User: Which surface of the target, DNA mismatch repair protein MutT, does this nanobody cover?

Target: MPIPDFIVEIRRKIGTDPLWLPGVKAAVTRENQGTEVLLVQRADNGKWTLPAGILEPGEEPAVGCMREVLEETGIEARVTKLAGIATTDLMVYPNGDQAQYLDIIFALEYFSGTAHVADDENLAVQWSKVDDLPADCPPKHRRAIEWALDNSPAPKFVT

Starting nanobody: EVQLVESGGGLVQPGGSLRLSCTASGMIDRILVMGWYRQAPGNQRELAATINSRGTTYYADSVKGRFTISRDKNTVYLQMNSLKPEDTAVYYCHLFALLSKRTFGIYWGQGTQVTVSS

Predicted starting complex, target first:
């Protein structure tokens, strides 16, 4: 996901210092001879992750989540539940910028579109079988997928 | 209905070994992931190791090279070698399973205490 303008402005004032920001993760699923989840391969580290992004000021989390999916992958998806909330690890980007996120995780159902690289932040986009995720999918992204797929409607959290 | 039965915890000296086991039972169509999380006093529950339906393993950096996860049918094992005091925690068996066509579930064991003290 491209760096939002409000972050660019903040970075002019604080440089690379750590930011605490609201973020979303999108577990978009479809049925295709089994359940598949939409993954993106990050350009900055090569890892396979859920589509994710920073919420804009004033943006509702579910709206921002659907926007990020469309912007990164070209997929239109509909939020079906709040899967949970957590925090991310501290992210240190190649340019030295640091951020950590409130991690708002949604389950979404595929509605339309063909998955493709739709921004400059990702190397690839794919549908992956949920029982055959890439080995380098990070544990918090794998947890988010489980939370999204779990049959309980109640959102998950860590205690 | 779905149940996880854990065993193998205990008290051990630093450098020692323990083997945990966890057996899943009940109406399960397919086991997708089994593994172990752990929680030390005052800390959050953290992932230690997992194994998926294809036999692919994942290890947290803190245990890599010392712990080995394996699976035989519905039973997952965690071989813990070169144990350190910082491995002291309650270890929870974790299951992510397909229960029927499109119904998934996450299940946890009751927890098994592992204590490493000199």
């Amino acid at each position: 996901m491209p760096i939002p303008d409000f972050i660019v402005e903040i970075r002019r004032k604080i440089g690379t210092d750590p930011l605490w920001l609201p973020g979303v993760k999108a577990a978009v699923t479809r049925e295709n001879q089994g359940t598949e989840v939409l993954l993106v391969q990050r350009a900055d580290n090569g890892k396979w992750t859920l589509p994710a992004g920073i919420l804009e000021p004033g943006e509702e989390p579910a709206v921002g989540c659907m926007r990020e999916v469309l912007e990164e992958t070209g997929i239109e998806a509909r939020v079906t539940k709040l899967a949970g909330i957590a925090t991310t690890d501290l992210m240190v980007y190649p340019n030295g910028d640091q951020a950590q996120y409130l991690d708002i995780i949604f389950a979404l159902e595929y509605f339309s579109g063909t998955a493709h690289v739709a921004d400059d932040e990702n190397l690839a986009v794919q549908w992956s079988k949920v029982d055959d995720l890439p080995a380098d999918c990070p544990p918090k992204h794998r947890r988010a997928i489980e939370w999204a797929l779990d049959n309980s409607p109640a959102p998950k959290f860590v205690t | 209905e779905v149940q996880l039965v854990e065993s193998g915890g205990g008290l051990v000296q630093p450098g020692g070994s323990l083997r945990l086991s966890c057996t899943a039972s009940g109406m399960i169509d397919r086991i997708l992931v089994m593994g172990w999380y752990r929680q030390a006093p005052g800390n959050q529950r953290e992932l230690a190791a997992t194994i998926n339906s294809r036999g692919t393993t994942y290890y947290a950096d803190s245990v890599k090279g010392r712990f080995t996860i394996s699976r035989d049918k519905n039973t997952v094992y965690l071989q813990m070698n070169s144990l350190k005091p910082e491995d002291t925690a309650v270890y929870y068996c974790h299951l992510f399973a397909l229960l029927s066509k499109r119904t998934f579930g996450i299940y946890w064991g009751q927890g098994t205490q592992v204590t490493v003290s000199s």

Model: It covers the helix carrying target residues Pro139, Arg142, Glu146, Trp147 and Leu149, the loops on either side, and nearby Glu31 and Thr35. Much of the patch is acidic, and CDR3 supplies most of the contact. Numbering is sequential along each chain, with no antibody scheme. All structures and binding changes here are computed rather than measured. Each mutant is compared with the template, the best design so far.

User: Binder Leu32 in CDR1 rests against target Asp131. Ile106 in CDR3 lies against Glu146, Trp147 and Asp150, with a backbone hydrogen bond to Asp150. In the model, does L32R+I106Y tighten or loosen the complex?

Model: It loosens the modelled complex greatly, leaving no reliable placement for the binder. Tyrosine may be too bulky beside the helix, but either substitution could be responsible.

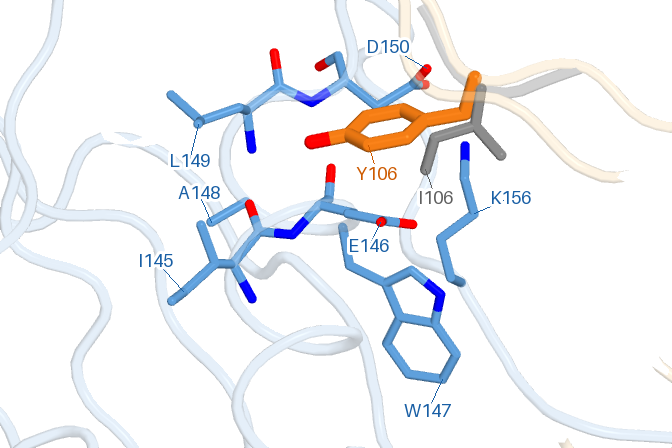
I106Y overlaid on the template's pose near Glu146, Trp147 and Asp150, with the old side chain gray, the new one orange and target residues blue. Only one of the repeated predictions is pictured each time, with dashes for its possible hydrogen bonds; the discussion ignores those that don't recur across predictions.

User: Binder Arg54 in CDR2 forms a salt bridge with target Asp132. Phe104 in CDR3 sits against Thr35, Val130 and Leu149, and bonds backbone to backbone with Asn151. I'm deciding whether to order R54K+F104Y. Should it bind better or worse?

Model: Better, by prediction, and it becomes the template. Tyr104 keeps those contacts and adds a hydrogen bond to Thr35. Lys54 touches Asp132 without the salt bridge here, and binder Leu32 now reaches Val130. A hydroxyl finding a polar partner is a plausible explanation, though neither substitution is tested alone.

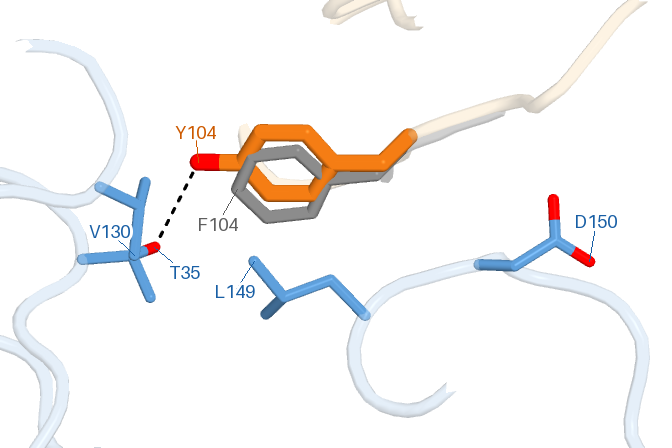
F104Y with target Thr35, Val130 and Leu149.

User: Binder Tyr58 in CDR2 leans on target Pro139. Is Y58K predicted to strengthen or weaken binding?

Model: It is predicted to weaken it. Lys58 hydrogen-bonds to the Ala135 backbone, but brings its positive charge close to target Arg142. Binder Lys54 gains a salt bridge to Asp132, while Leu32 loses Val130 and framework Leu47 loses Pro139. Repulsion and the missing ring probably outweigh the new bonds.

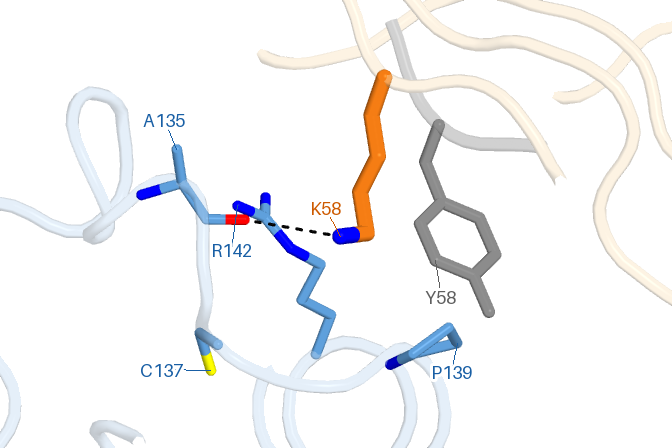
Y58K with target Ala135, Pro139 and Arg142.

User: Binder Asp29 in CDR1 has no consistent contact with the target. Relative to the template, is D29F modelled as tighter or looser?

Model: Far looser in the model, with no dependable bound arrangement. The contacts don't explain this. Perhaps Asp29 helps shape its loop.

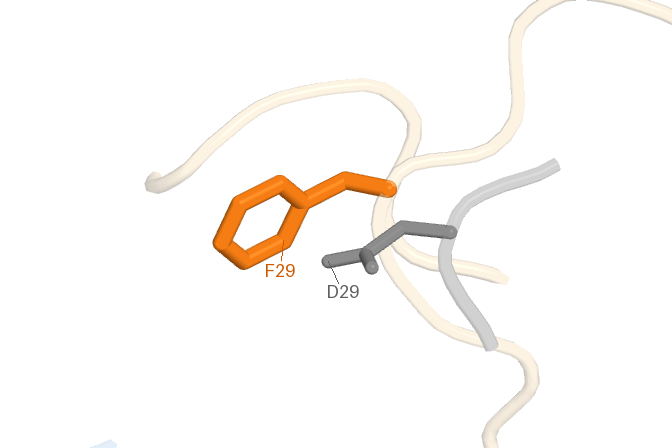
D29F, with no target residue close enough to draw.

User: Binder Thr103 in CDR3 touches target Asn151. Predicted gain, loss or no change from T103N?

Model: A predicted gain, so Asn103 joins the template. It hydrogen-bonds to Asn151. Its amide reaches farther than threonine's hydroxyl and can both donate and accept, which likely suits the target's own amide.

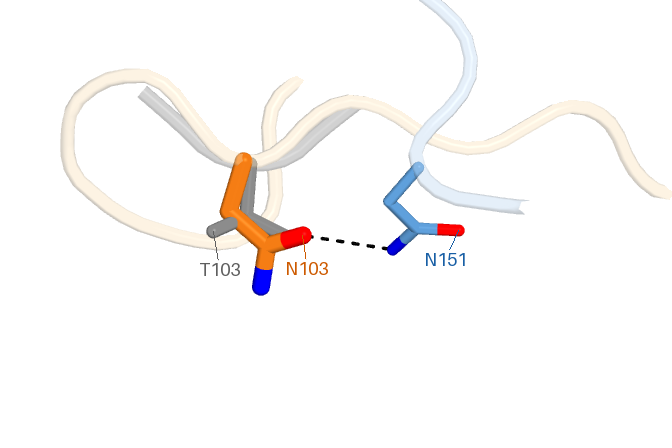
T103N with target Asn151.

User: In this template, binder Lys54 makes a salt bridge with target Asp132, and Ile106 still lies against Glu146, Trp147 and Asp150. Does K54P+I106M tighten or loosen the computed complex?

Model: It loosens the computed complex considerably. Pro54 only grazes Asp131 and Asp132. Met106 keeps Trp147 and the backbone bond to Asp150 and reaches Lys156, but leaves Glu146. Binder Leu32 also loses Val130. The missing charge, proline's backbone constraint and methionine's different fit could each contribute.

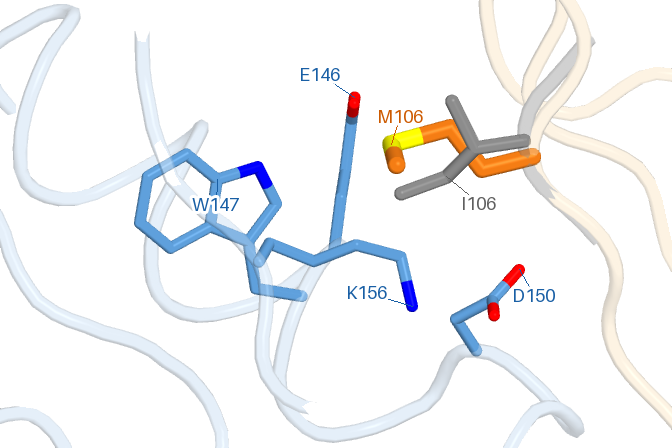
I106M with target Glu146, Trp147, Asp150 and Lys156.

User: Binder Thr56 in CDR2 just brushes target Ala135. If I order T56I, should I expect better or worse binding?

Model: Worse; predicted binding drops. Ile56 finds no lasting contact, so it may simply trade a hydroxyl for exposed hydrophobic surface.

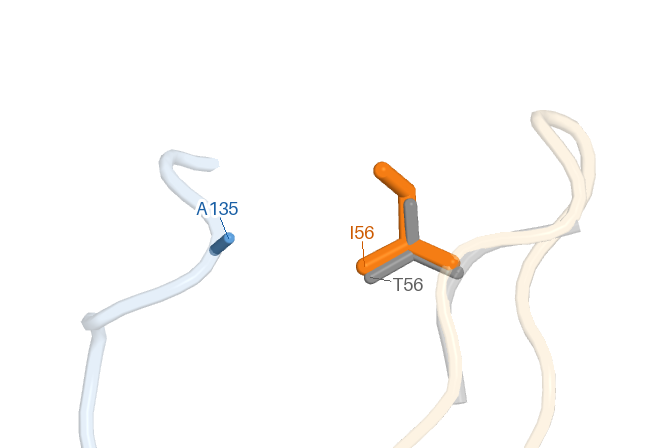
T56I with target Ala135.

User: Binder Leu32 contacts target Val130 and Asp131. Is L32F predicted to strengthen or weaken binding?

Model: The prediction is weaker binding. Phe32 touches the same residues, so the contacts offer no clear reason. A rigid ring may fit this spot less comfortably than an aliphatic chain.

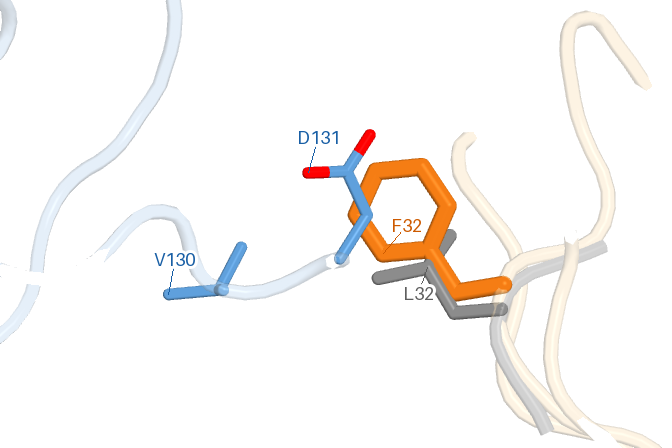
L32F with target Val130 and Asp131.

User: Binder Arg102 in CDR3 forms a salt bridge with target Glu31. Is R102K a tighter or looser binder in the model?

Model: Neither; predicted affinity is about the same, and the template keeps arginine. Lys102 touches Glu31 without the salt bridge, which suggests that this particular bridge adds little.

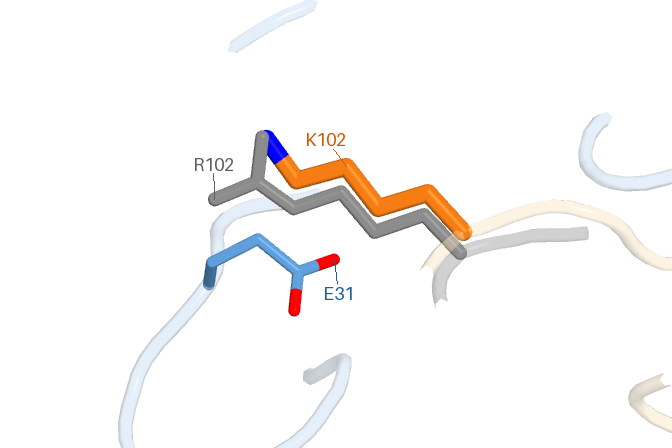
R102K with target Glu31.

User: Binder Tyr104 hydrogen-bonds to target Thr35, lies against Val130 and Leu149, and pairs with the Asn151 backbone. Ile106 covers Glu146, Trp147 and Asp150. Computed gain, loss or no change from Y104W+I106N?

Model: A large computed loss, with no trustworthy docked structure. Tryptophan may crowd its site, and asparagine removes hydrophobic surface from beside Trp147. This mutant cannot separate those effects.

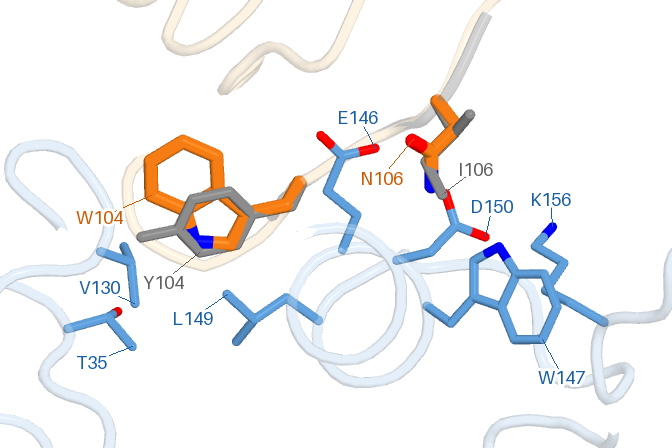
Y104W+I106N overlaid on the template's pose near Thr35, Val130, Glu146, Trp147 and Leu149.

User: Binder Val33 in CDR1 makes only glancing contact with target Glu146. In the model, does V33D tighten or loosen the complex?

Model: It tightens the modelled complex, and Asp33 enters the template. The contacts don't account for this: Asp33 sits close to Glu146, where like charges would ordinarily repel.

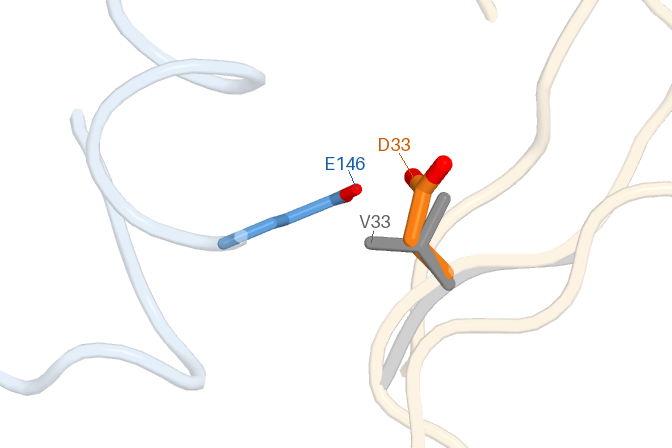
V33D with target Glu146.

User: Binder His94 in CDR3 hydrogen-bonds to target Glu146. Before I order H94V, is it expected to bind better or worse?

Model: Much worse, by prediction, and the model cannot place it with confidence. Valine is shorter and its side chain cannot hydrogen-bond, so it probably leaves the Glu146 carboxylate without an important partner.

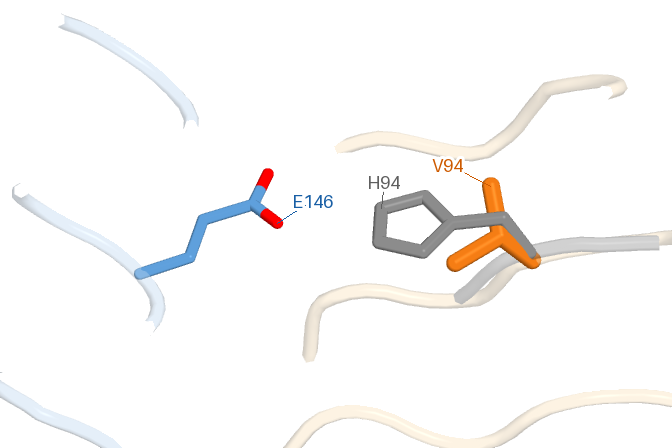
H94V overlaid on the template's pose near Glu146.

User: Binder Leu32 touches target Val130 and Asp131, while Gly105 in CDR3 scarcely meets Asp150. Is L32I+G105L predicted to strengthen or weaken binding?

Model: It is predicted to strengthen it, and both substitutions are carried forward. Ile32 keeps Asp131 but not Val130, and Leu105 settles against Asn151. Replacing glycine adds contact surface and may steady the loop, though the credit could belong to either substitution.

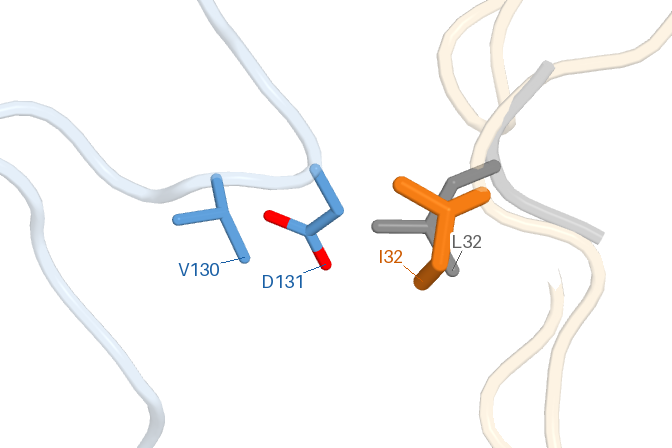
L32I with target Val130 and Asp131.

User: Binder Tyr104 still fills the site formed by target Thr35, Val130 and Leu149, with hydrogen bonds to Thr35 and the Asn151 backbone. Is Y104L modelled as tighter or looser than the template?

Model: Far looser in the model, with no convincing binding mode. Leucine lacks both hydroxyl and ring. Since the starting phenylalanine sits here without a hydroxyl, the ring is probably the greater loss.

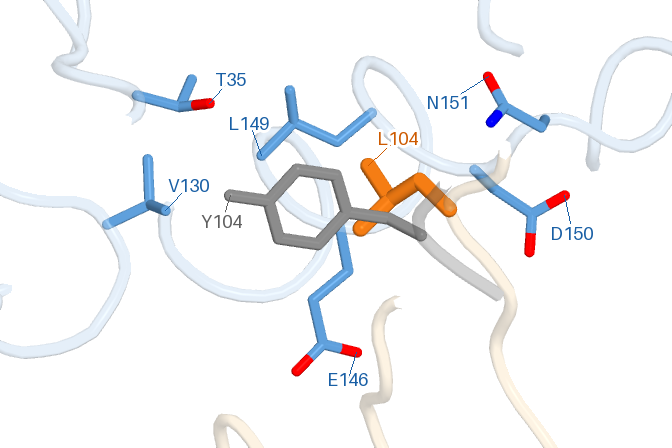
Y104L overlaid on the template's pose near Thr35, Val130, Leu149 and Asn151.

User: Binder Phe96 in CDR3 lies against target Glu146 and Leu149, and Leu105 against Asn151. Predicted gain, loss or no change from F96Y+L105G?

Model: A large predicted loss. Tyr96 keeps Glu146 but loses Leu149, and Gly105 gives up Asn151, hardly reaching Asp150. Binder Tyr104 gains a backbone hydrogen bond to Asn151, while Ser53 loses its bond to the Asp131 backbone. Earlier templates tolerate Gly105, which casts suspicion on the new hydroxyl, but its effect is not isolated.

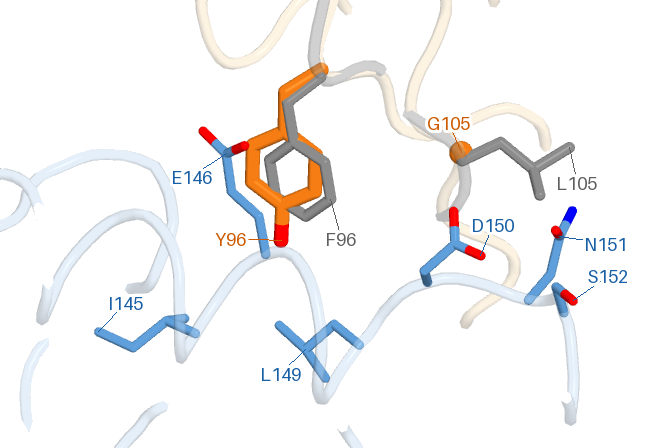
F96Y+L105G with target Glu146, Leu149, Asp150 and Asn151.

User: With binder Tyr104 bonded to target Thr35 and seated against Val130 and Leu149, does Y104W alone tighten or loosen the modelled complex?

Model: It loosens the modelled complex sharply. Trp104 touches the same residues and keeps the Asn151 backbone bond, but the hydrogen bond to Thr35 disappears. Binder Ile32 gains Val130, while Leu105 loses Asn151. The larger ring system likely displaces the loop, and it might also explain the Y104W+I106N result.

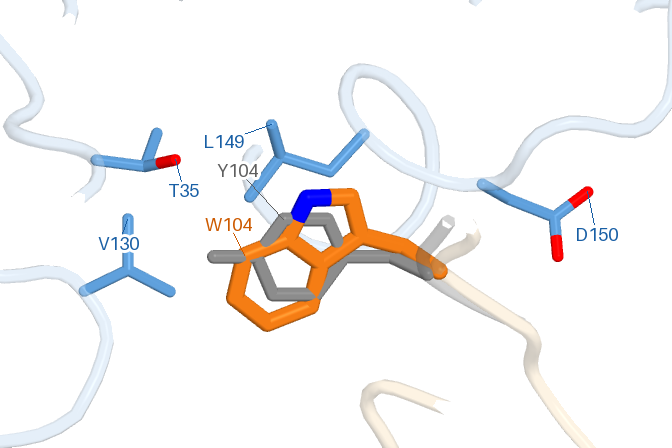
Y104W with target Thr35, Val130 and Leu149.

User: Which design comes out best overall?

Model: The template carrying L32I+V33D+R54K+T103N+F104Y+G105L. It is predicted to bind far better than the starting nanobody, and its interface is modelled with confidence.

Final nanobody: EVQLVESGGGLVQPGGSLRLSCTASGMIDRIIDMGWYRQAPGNQRELAATINSKGTTYYADSVKGRFTISRDKNTVYLQMNSLKPEDTAVYYCHLFALLSKRNYLIYWGQGTQVTVSS

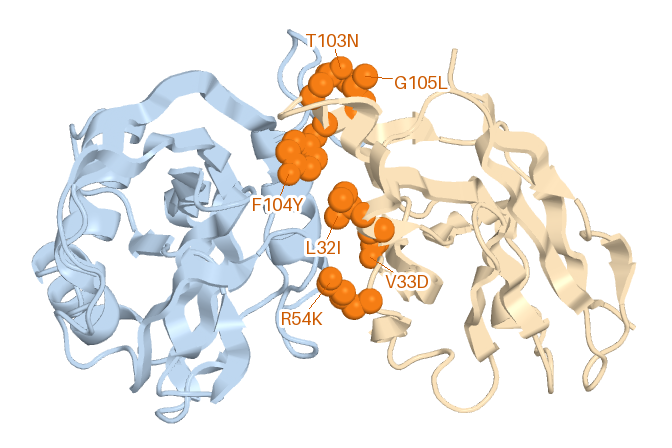
The whole final complex, with the target pale blue, the binder pale orange and side chains that differ from the start as orange spheres.

User: What does this target want from a binder?

Model: The predictions favor a closely fitted CDR3. Binder position 104 suits a single aromatic ring against target Val130 and Leu149, with tyrosine also bonding to Thr35. They favor His94 as a hydrogen-bond partner for Glu146, and Asn103 for Asn151. Hydrophobic Phe96, Leu105 and Ile106 complete that surface, although the evidence for them comes only from paired substitutions.

Around this core, the favored binder has an aliphatic residue at 32, small polar Thr56 and aromatic Tyr58. It keeps positive side chains at 30, 54 and 102, facing target Asp131, Asp132 and Glu31, with lysine or arginine serving about equally at 102. Aspartate is favored at 29 and 33 for reasons the contacts leave open.

The predictions argue against leucine or tryptophan at 104, valine at 94, phenylalanine at 29 or 32, isoleucine at 56, and lysine at 58, where it meets the positive charge of target Arg142.